# Redesigning a nanobody interface against the kinase RsbW, mutation by mutation

The target is the serine/threonine-protein kinase RsbW from Pseudonocardia.

Target sequence: MTAEPNTTEPWLSLVVDASPALLAVVRGGIEAWLRNLRWRPEDIAPVVSAVSEAAGNAMEHAYRTEEPGTVTVDLAVERTSAGRRVCVEVSDRGSWRPAGSEPGRGNGIALMSALMAEVRVDARPEGTTVHLCSPWLHPG

Starting nanobody: DVQLQESGGGLVQAGGSLRLSCAASGSVSSFSIMGWWRQAPGKEREFVARILSSGSTDLADSVKGRFTISIDSAENTLALQMNRLKPEDTAVYYCFAFDGNIYWGQGTQVTVSS

The predicted pose of the binder on its target:
Amino acid sequence: MTAEPNTTEPWLSLVVDASPALLAVVRGGIEAWLRNLRWRPEDIAPVVSAVSEAAGNAMEHAYRTEEPGTVTVDLAVERTSAGRRVCVEVSDRGSWRPAGSEPGRGNGIALMSALMAEVRVDARPEGTTVHLCSPWLHPG
Amino acid sequence: DVQLQESGGGLVQAGGSLRLSCAASGSVSSFSIMGWWRQAPGKEREFVARILSSGSTDLADSVKGRFTISIDSAENTLALQMNRLKPEDTAVYYCFAFDGNIYWGQGTQVTVSS
């Protein structure tokens, strides 16, 4: 289940054409959104970097078609009494038919996993979804 | 431009201990995340432990209670104390750091014999 964020915690959905030029818009949007939620710069940077890796990979998939699709970046805050974190889903609907490429594209998953506490990749013929969650950030 | 250098690997009998260190060419306090990953023969690289600039730590379930991650301010190193080692802990251990850019060390071999 790709649960939408609950309505009492902040969420954001970004939909962009699968173009490398728009990766900067995704980065900037996430950074601004987290800054407005009072994330510290040192906690924002790992999220931006991990999502950039996932979104960049998604845009690379769409480049295999004559008409690039879209990349969707859905972000939601999760909160408990012990702290808060941000979870992100990066989705594309690219035509995944290449020469049997498997998940684990290069070292990208290792990189995202180094920055995020949870990383899952669901690669299907109709598109790929990457699920990421930051480490829990304890209240100051 | 940041260089990470692991040390402290080696051969140890099951039940033993090792302490890994990771030296950075700059101050370890400049990183928002530091941590350790490992790769066993024929397996994917897997998470072992991380420490955030806040001091918060996170460890893989397989090493909780046996491994401790810390910053050694006096030596300017990241450390991984590994106790009660098991043969399945055998792997190359990689240091990881993040300051806006991502850095990996070259790895140090840990071999645990039964």

Structures and outcomes here are computed, not measured, so each verdict is a prediction about the interface and not a binding result. Residues are numbered sequentially along each chain, not by an antibody scheme.

## Ile33Val

The first mutation replaced Ile33, in the binder's CDR1, with Val. The mutant came out ahead of the starting design in the prediction, and Val33 was carried forward. Both side chains rest against the target's Pro46 and Leu115, so the direct contacts do not explain the gain. Elsewhere, the binder's Leu52 came to lie against the target's Pro135, while Ile102 lost its contact with Leu115. Val is slightly smaller than Ile and just as greasy, which may have allowed a small resettling.

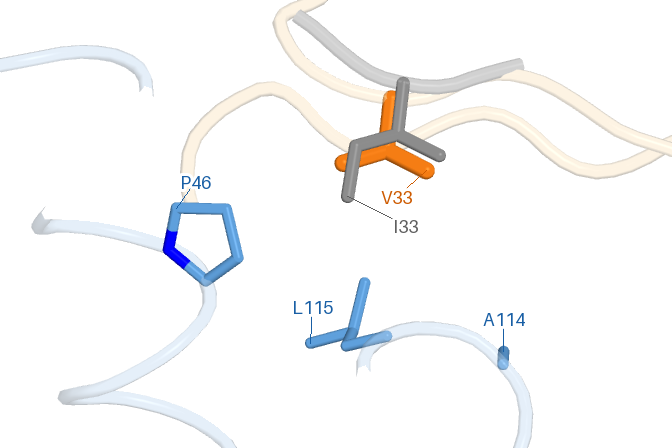
Ile33Val close-up, with the old side chain in gray, the new one in orange and the target's Pro46, Ala114 and Leu115 in blue. Here and below, any dashes link polar atoms that lie close in one sampled model; the discussion ignores those that don't recur across predictions.

## Arg50Lys and Phe98Tyr

This mutant changed Arg50 in CDR2 to Lys and Phe98 in CDR3 to Tyr. It ranked far lower than the parent sequence, and neither mutation was kept. In the parent, the Arg50 side chain hydrogen-bonds to the backbone of the target's Ser113, Ala114 and Met116, and Phe98 sits among Ala45, Pro46, Ser49 and Leu115. The model could not place the mutant with confidence, so its new contacts cannot be read. Lys keeps the positive charge but has fewer hydrogen-bonding groups, and Tyr brings a polar hydroxyl to a largely nonpolar patch. Either could be to blame.

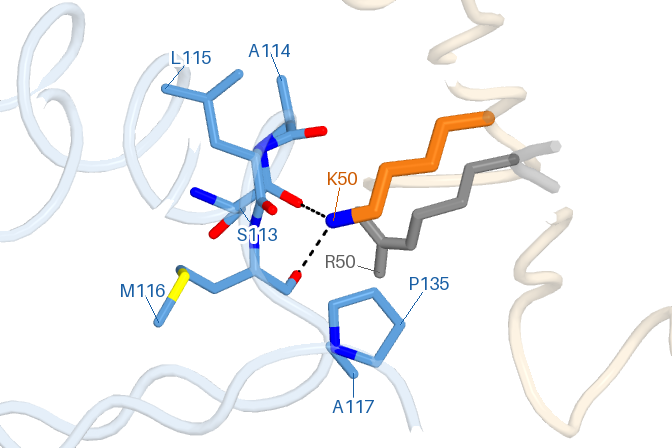
Arg50Lys close-up, with the target's Ser113, Ala114, Leu115, Met116, Ala117 and Pro135.

## Arg50Trp and Ser54Gln

Here Arg50 became Trp, and Ser54, also in CDR2, became Gln. The modelled interface deteriorated sharply, and the parent sequence stood. Trp is large and aromatic but uncharged, and it probably cannot replace Arg50's set of hydrogen bonds to the target backbone. Ser54 only grazes the target's Arg40, so it had little contact to lose. Still, the two mutations came together and the binder had no reliable placement, so the blame cannot be divided.

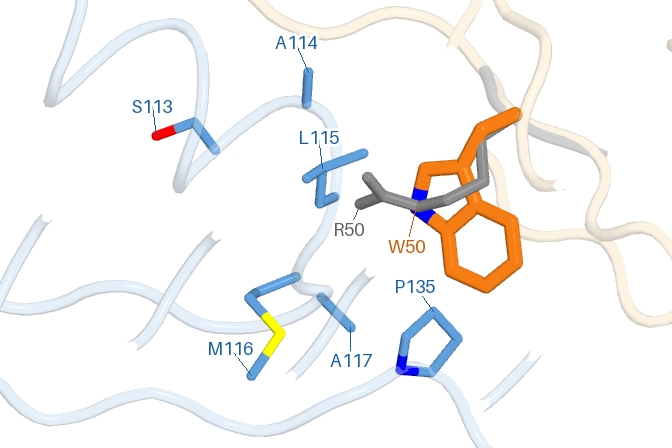
Arg50Trp laid onto the parent's pose, near the target's Ser113, Ala114, Leu115, Met116, Ala117 and Pro135.

## Ser32Asn and Phe98Trp

This pair changed Ser32 in CDR1 to Asn and Phe98 in CDR3 to Trp. The mutant is predicted to bind more tightly than its parent, and both mutations were carried forward. Ser32 had rested against the target's Glu42; the Asn32 side chain hydrogen-bonds to that residue's backbone. Trp98 covers the same Ala45, Pro46, Ser49 and Leu115 as Phe98 did, and its larger aromatic surface plausibly suits this mostly nonpolar patch. Arg50 also came to lie against Pro135, and the Ser56 side chain gained a hydrogen bond to the backbone of His138. The gain belongs to the pair, since neither mutation was tested alone.

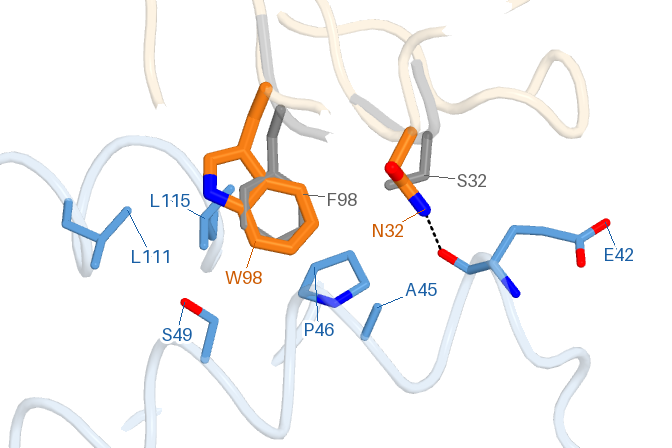
Phe98Trp and Ser32Asn close-up, with the target's Glu42, Ala45, Pro46, Ser49, Leu111 and Leu115.

## Phe96Leu

Phe96, in CDR3, was replaced by Leu. The mutant is expected to be a much weaker binder than the parent, so Phe96 stayed. Yet the contact looks unchanged, as both side chains lie against the target's Ala114. Leu is smaller and lacks the aromatic ring, but the contacts alone do not account for so large a drop.

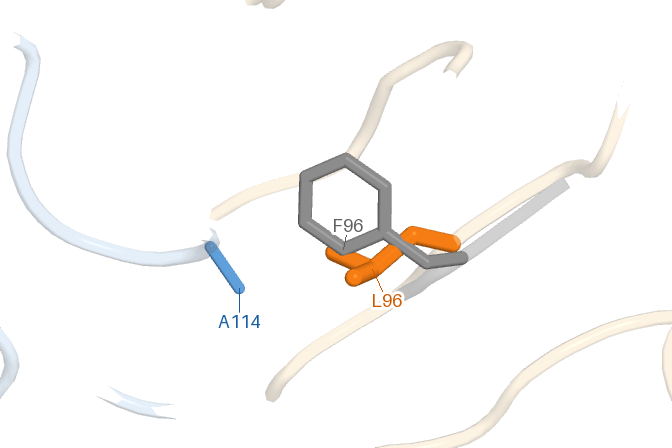
Phe96Leu close-up, with the target's Ala114.

## Asn32Ser and Ser54Asp

This mutant returned position 32 to Ser and changed Ser54 to Asp. It fell far behind the parent sequence in the prediction, and neither mutation was kept. Going back to Ser gives up the side-chain hydrogen bond to the backbone of Glu42, but earlier parents carried Ser32 and were still placed confidently. Asp54 would sit near the target's Arg40, where opposite charges might be expected to help. The contacts therefore leave the size of this loss unexplained, and no trial separates the two mutations.

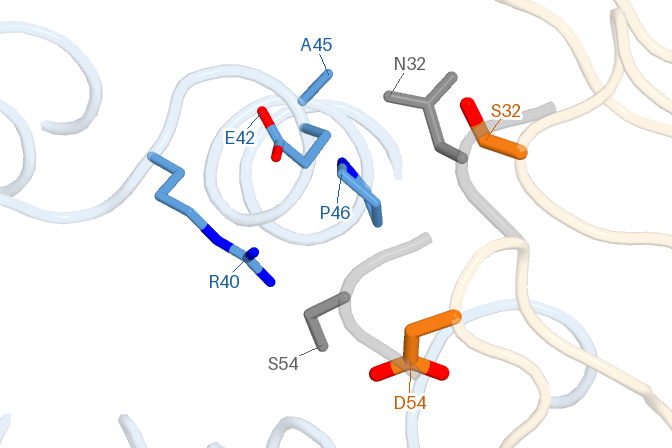
Asn32Ser and Ser54Asp close-up, with the target's Arg40, Glu42, Ala45 and Pro46.

## Asn32Asp and Arg50Gly

Asn32 became Asp and Arg50 became Gly. The mutant ranked far lower than the parent, which was retained. Gly has no side chain, so it cannot supply Arg50's hydrogen bonds to the backbone of Ser113, Ala114 and Met116 or its contact with Pro135. Asp32 would also place a negative charge beside the target's Glu42, another likely source of trouble. With both changes present and no dependable pose, their shares of the loss remain unknown.

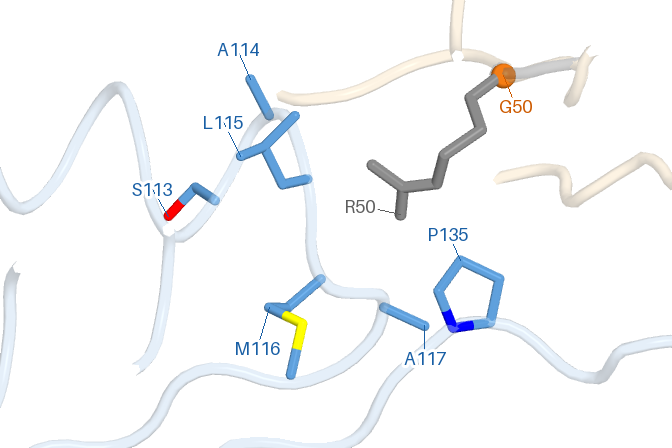
Arg50Gly laid onto the parent's pose, near the target's Ser113, Ala114, Leu115, Met116, Ala117 and Pro135.

## Arg50Ile

This time Arg50 changed alone, to Ile. The modelled interface again deteriorated greatly, and Arg50 was kept. This is cleaner evidence than the earlier pairs, because nothing else differed from the parent. Ile is nonpolar and cannot hydrogen-bond through its side chain, so the likeliest loss is Arg50's set of bonds to the target backbone. The model offered no trustworthy placement for the mutant.

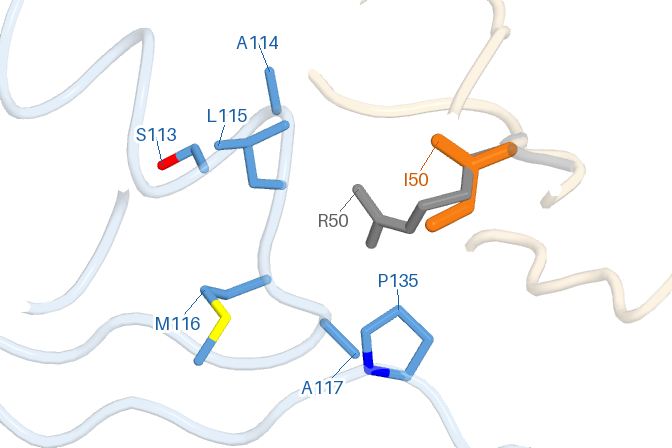
Arg50Ile laid onto the parent's pose, near the target's Ser113, Ala114, Leu115, Met116, Ala117 and Pro135.

## Trp98Ile

Trp98 was replaced by Ile, with no other change. The mutant is predicted to bind far more weakly than the parent sequence, and Trp98 remained. In the parent, this side chain spans the target's Ala45, Pro46, Ser49 and Leu115. Ile is also hydrophobic but much smaller and not aromatic, so it probably cannot cover the same patch. The binder's position was no longer modelled with confidence.

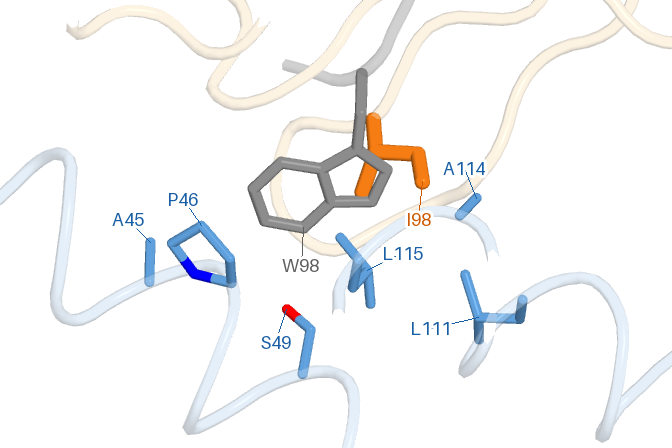
Trp98Ile close-up, with the target's Ala45, Pro46, Ser49, Leu111, Ala114 and Leu115.

## Ile102Phe

Ile102, near the end of CDR3, became Phe. The mutant came out far behind the parent, so Ile102 stayed in place. Ile102 makes only light contact with the target's Leu111 and Ala114. Phe is hydrophobic too, but bulkier, and the likeliest reading is that its ring does not fit there. Without a confident pose, that remains a guess.

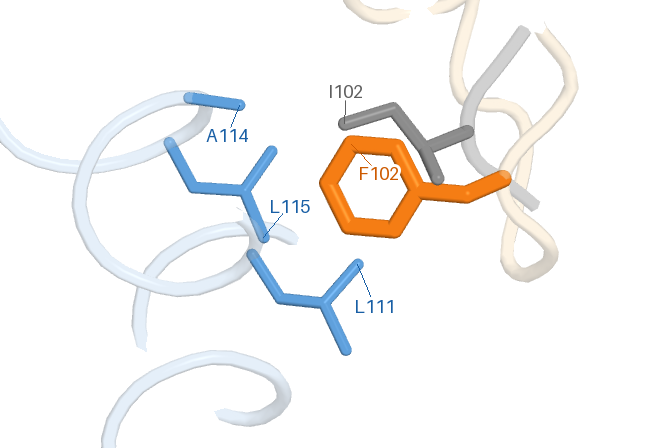
Ile102Phe close-up, with the target's Leu111, Ala114 and Leu115.

## Ile102Leu

The same position was then changed to Leu. This mutant ranked higher than the parent sequence, and Leu102 was carried forward. Leu has the same size and greasiness as Ile but a different branching, and here it settled more firmly against the target's Leu111. The improvement came even though Arg50 lost its contact with Pro135. Shape seems to matter at this position, not just hydrophobicity.

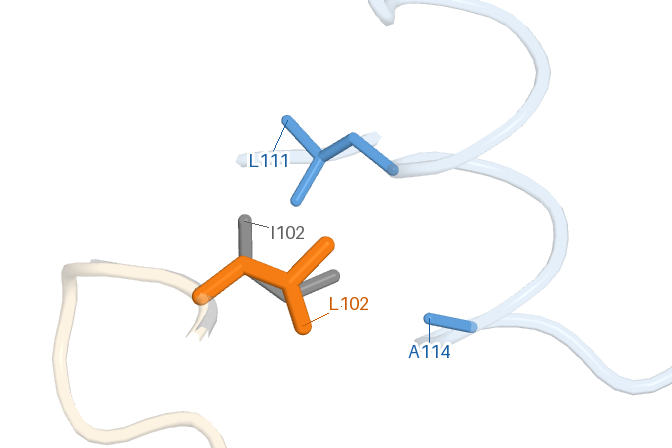
Ile102Leu close-up, with the target's Leu111 and Ala114.

## Leu52Glu

Leu52, in CDR2, was replaced by Glu. The mutant is expected to be a far weaker binder than its parent, and Leu52 was retained. Leu52 rests against the target's Pro135, a nonpolar neighbour. Glu brings a negative charge that Pro135 cannot pair with, which probably makes burial there costly. The model gave no reliable placement.

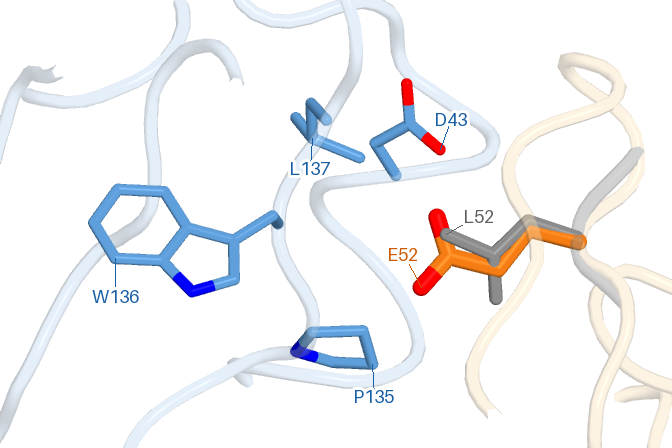
Leu52Glu laid onto the parent's pose, near the target's Asp43, Pro135, Trp136 and Leu137.

## Ser53Met and Phe96Ile

Ser53 in CDR2 became Met, and Phe96 in CDR3 became Ile. The modelled interface improved on the parent's, and both mutations were carried forward. Ser53 had only brushed the target's Glu42, whereas the longer Met53 lies firmly against it. Ile96 touches Ala114 more lightly than Phe96 did. Meanwhile, Arg50 regained its contact with Pro135, and Leu102 added one with Ala114. Met53 may have supplied much of the gain, but no mutant isolates it from Ile96.

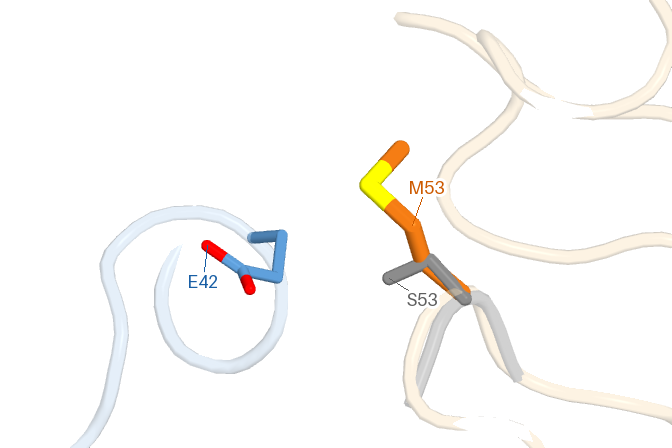
Ser53Met close-up, with the target's Glu42.

## Leu52Met and Leu102Ile

This mutant changed Leu52 to Met and returned position 102 to Ile. It is predicted to bind much more weakly than the parent, and neither mutation was kept. Met52 still lies against Pro135, but Ile102 makes only slight contact with Leu111 and Ala114, where Leu102 had been firmly seated. That fits the earlier preference for Leu at 102. It hardly explains so large a loss, especially as Arg50 gained a hydrogen bond to the backbone of Met116.

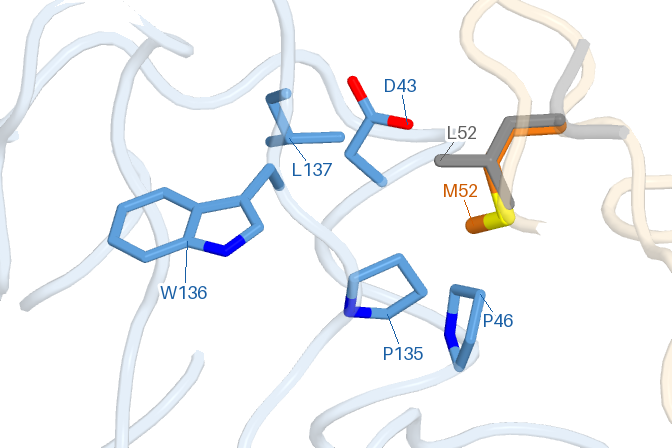
Leu52Met close-up, with the target's Asp43, Pro46, Pro135, Trp136 and Leu137.

## Arg50Met

Arg50 was changed to Met, again on its own. The mutant fell far behind the parent sequence, and Arg50 stayed. Met is long and flexible, but it is uncharged and cannot donate hydrogen bonds as Arg does. The parent's bonds to the backbone of Ser113 and Ala114 were therefore probably lost, although the mutant's pose was too uncertain to show it.

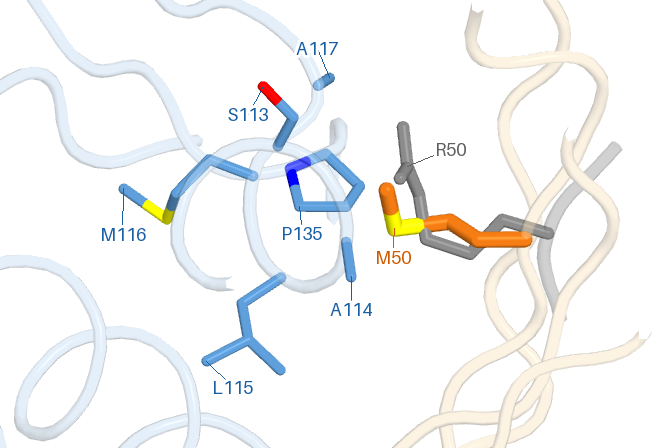
Arg50Met close-up, with the target's Ser113, Ala114, Leu115, Met116, Ala117 and Pro135.

## The design that came out on top

The best-ranked design is the Ser53Met and Phe96Ile mutant, which also carries Asn32, Val33, Trp98 and Leu102. It is predicted to be a far stronger binder than the starting nanobody, and its modelled interface is confident.

Final sequence: DVQLQESGGGLVQAGGSLRLSCAASGSVSSFNVMGWWRQAPGKEREFVARILMSGSTDLADSVKGRFTISIDSAENTLALQMNRLKPEDTAVYYCIAWDGNLYWGQGTQVTVSS

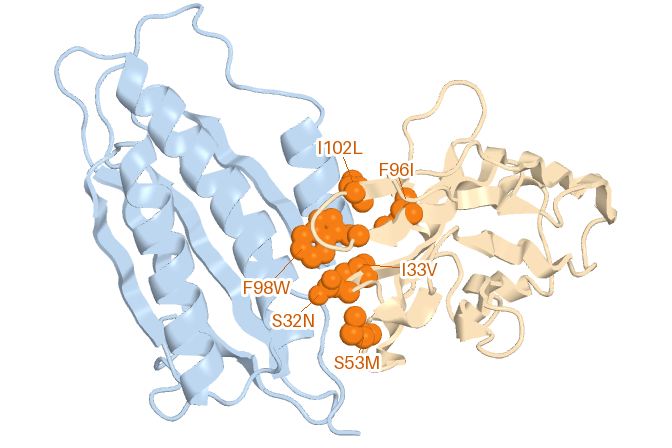
The whole final complex, with the target in pale blue, the binder in pale orange and the side chains that differ from the start as orange spheres.

## What this target wants from a binder

The predictions favor Arg at position 50 above all. Its side chain reaches the backbone of the target's Ser113 and Ala114 and also lies against Pro135. Ile and Met each failed there alone, while Lys, Trp and Gly failed alongside other mutations. Neither length nor greasiness appears to be enough.

At position 98, they favor a large, nonpolar aromatic side chain over Ala45, Pro46, Ser49 and Leu115. Phe served in the starting design, Trp was part of an improvement, and Ile did badly. Tyr remains doubtful, since it was seen only with Lys50.

The smaller hydrophobic positions look particular about shape. Val at 33 suits Pro46 and Leu115, and Leu at 102 suits Leu111 and Ala114, where Phe was strongly disfavored. Leu at 52 suits Pro135; a charged Glu there is best avoided, and Met is unproven because it arrived with Ile102.

Near Glu42, Asn32 and Met53 both belong to the best design, though each arrived with a partner. Asp at 32 is a poor bet on charge grounds, but it was tested only with Gly50. Position 96 is harder to read: Leu alone did badly, while Ile accompanied a gain in a later parent. Ser54 is safest left alone, since Gln and Asp appeared only in losing pairs.

At the edge of the interface, the Ser56 side chain and the backbone of Thr57 both hydrogen-bond to His138. Neither residue was varied, so keeping them is simply the cautious choice.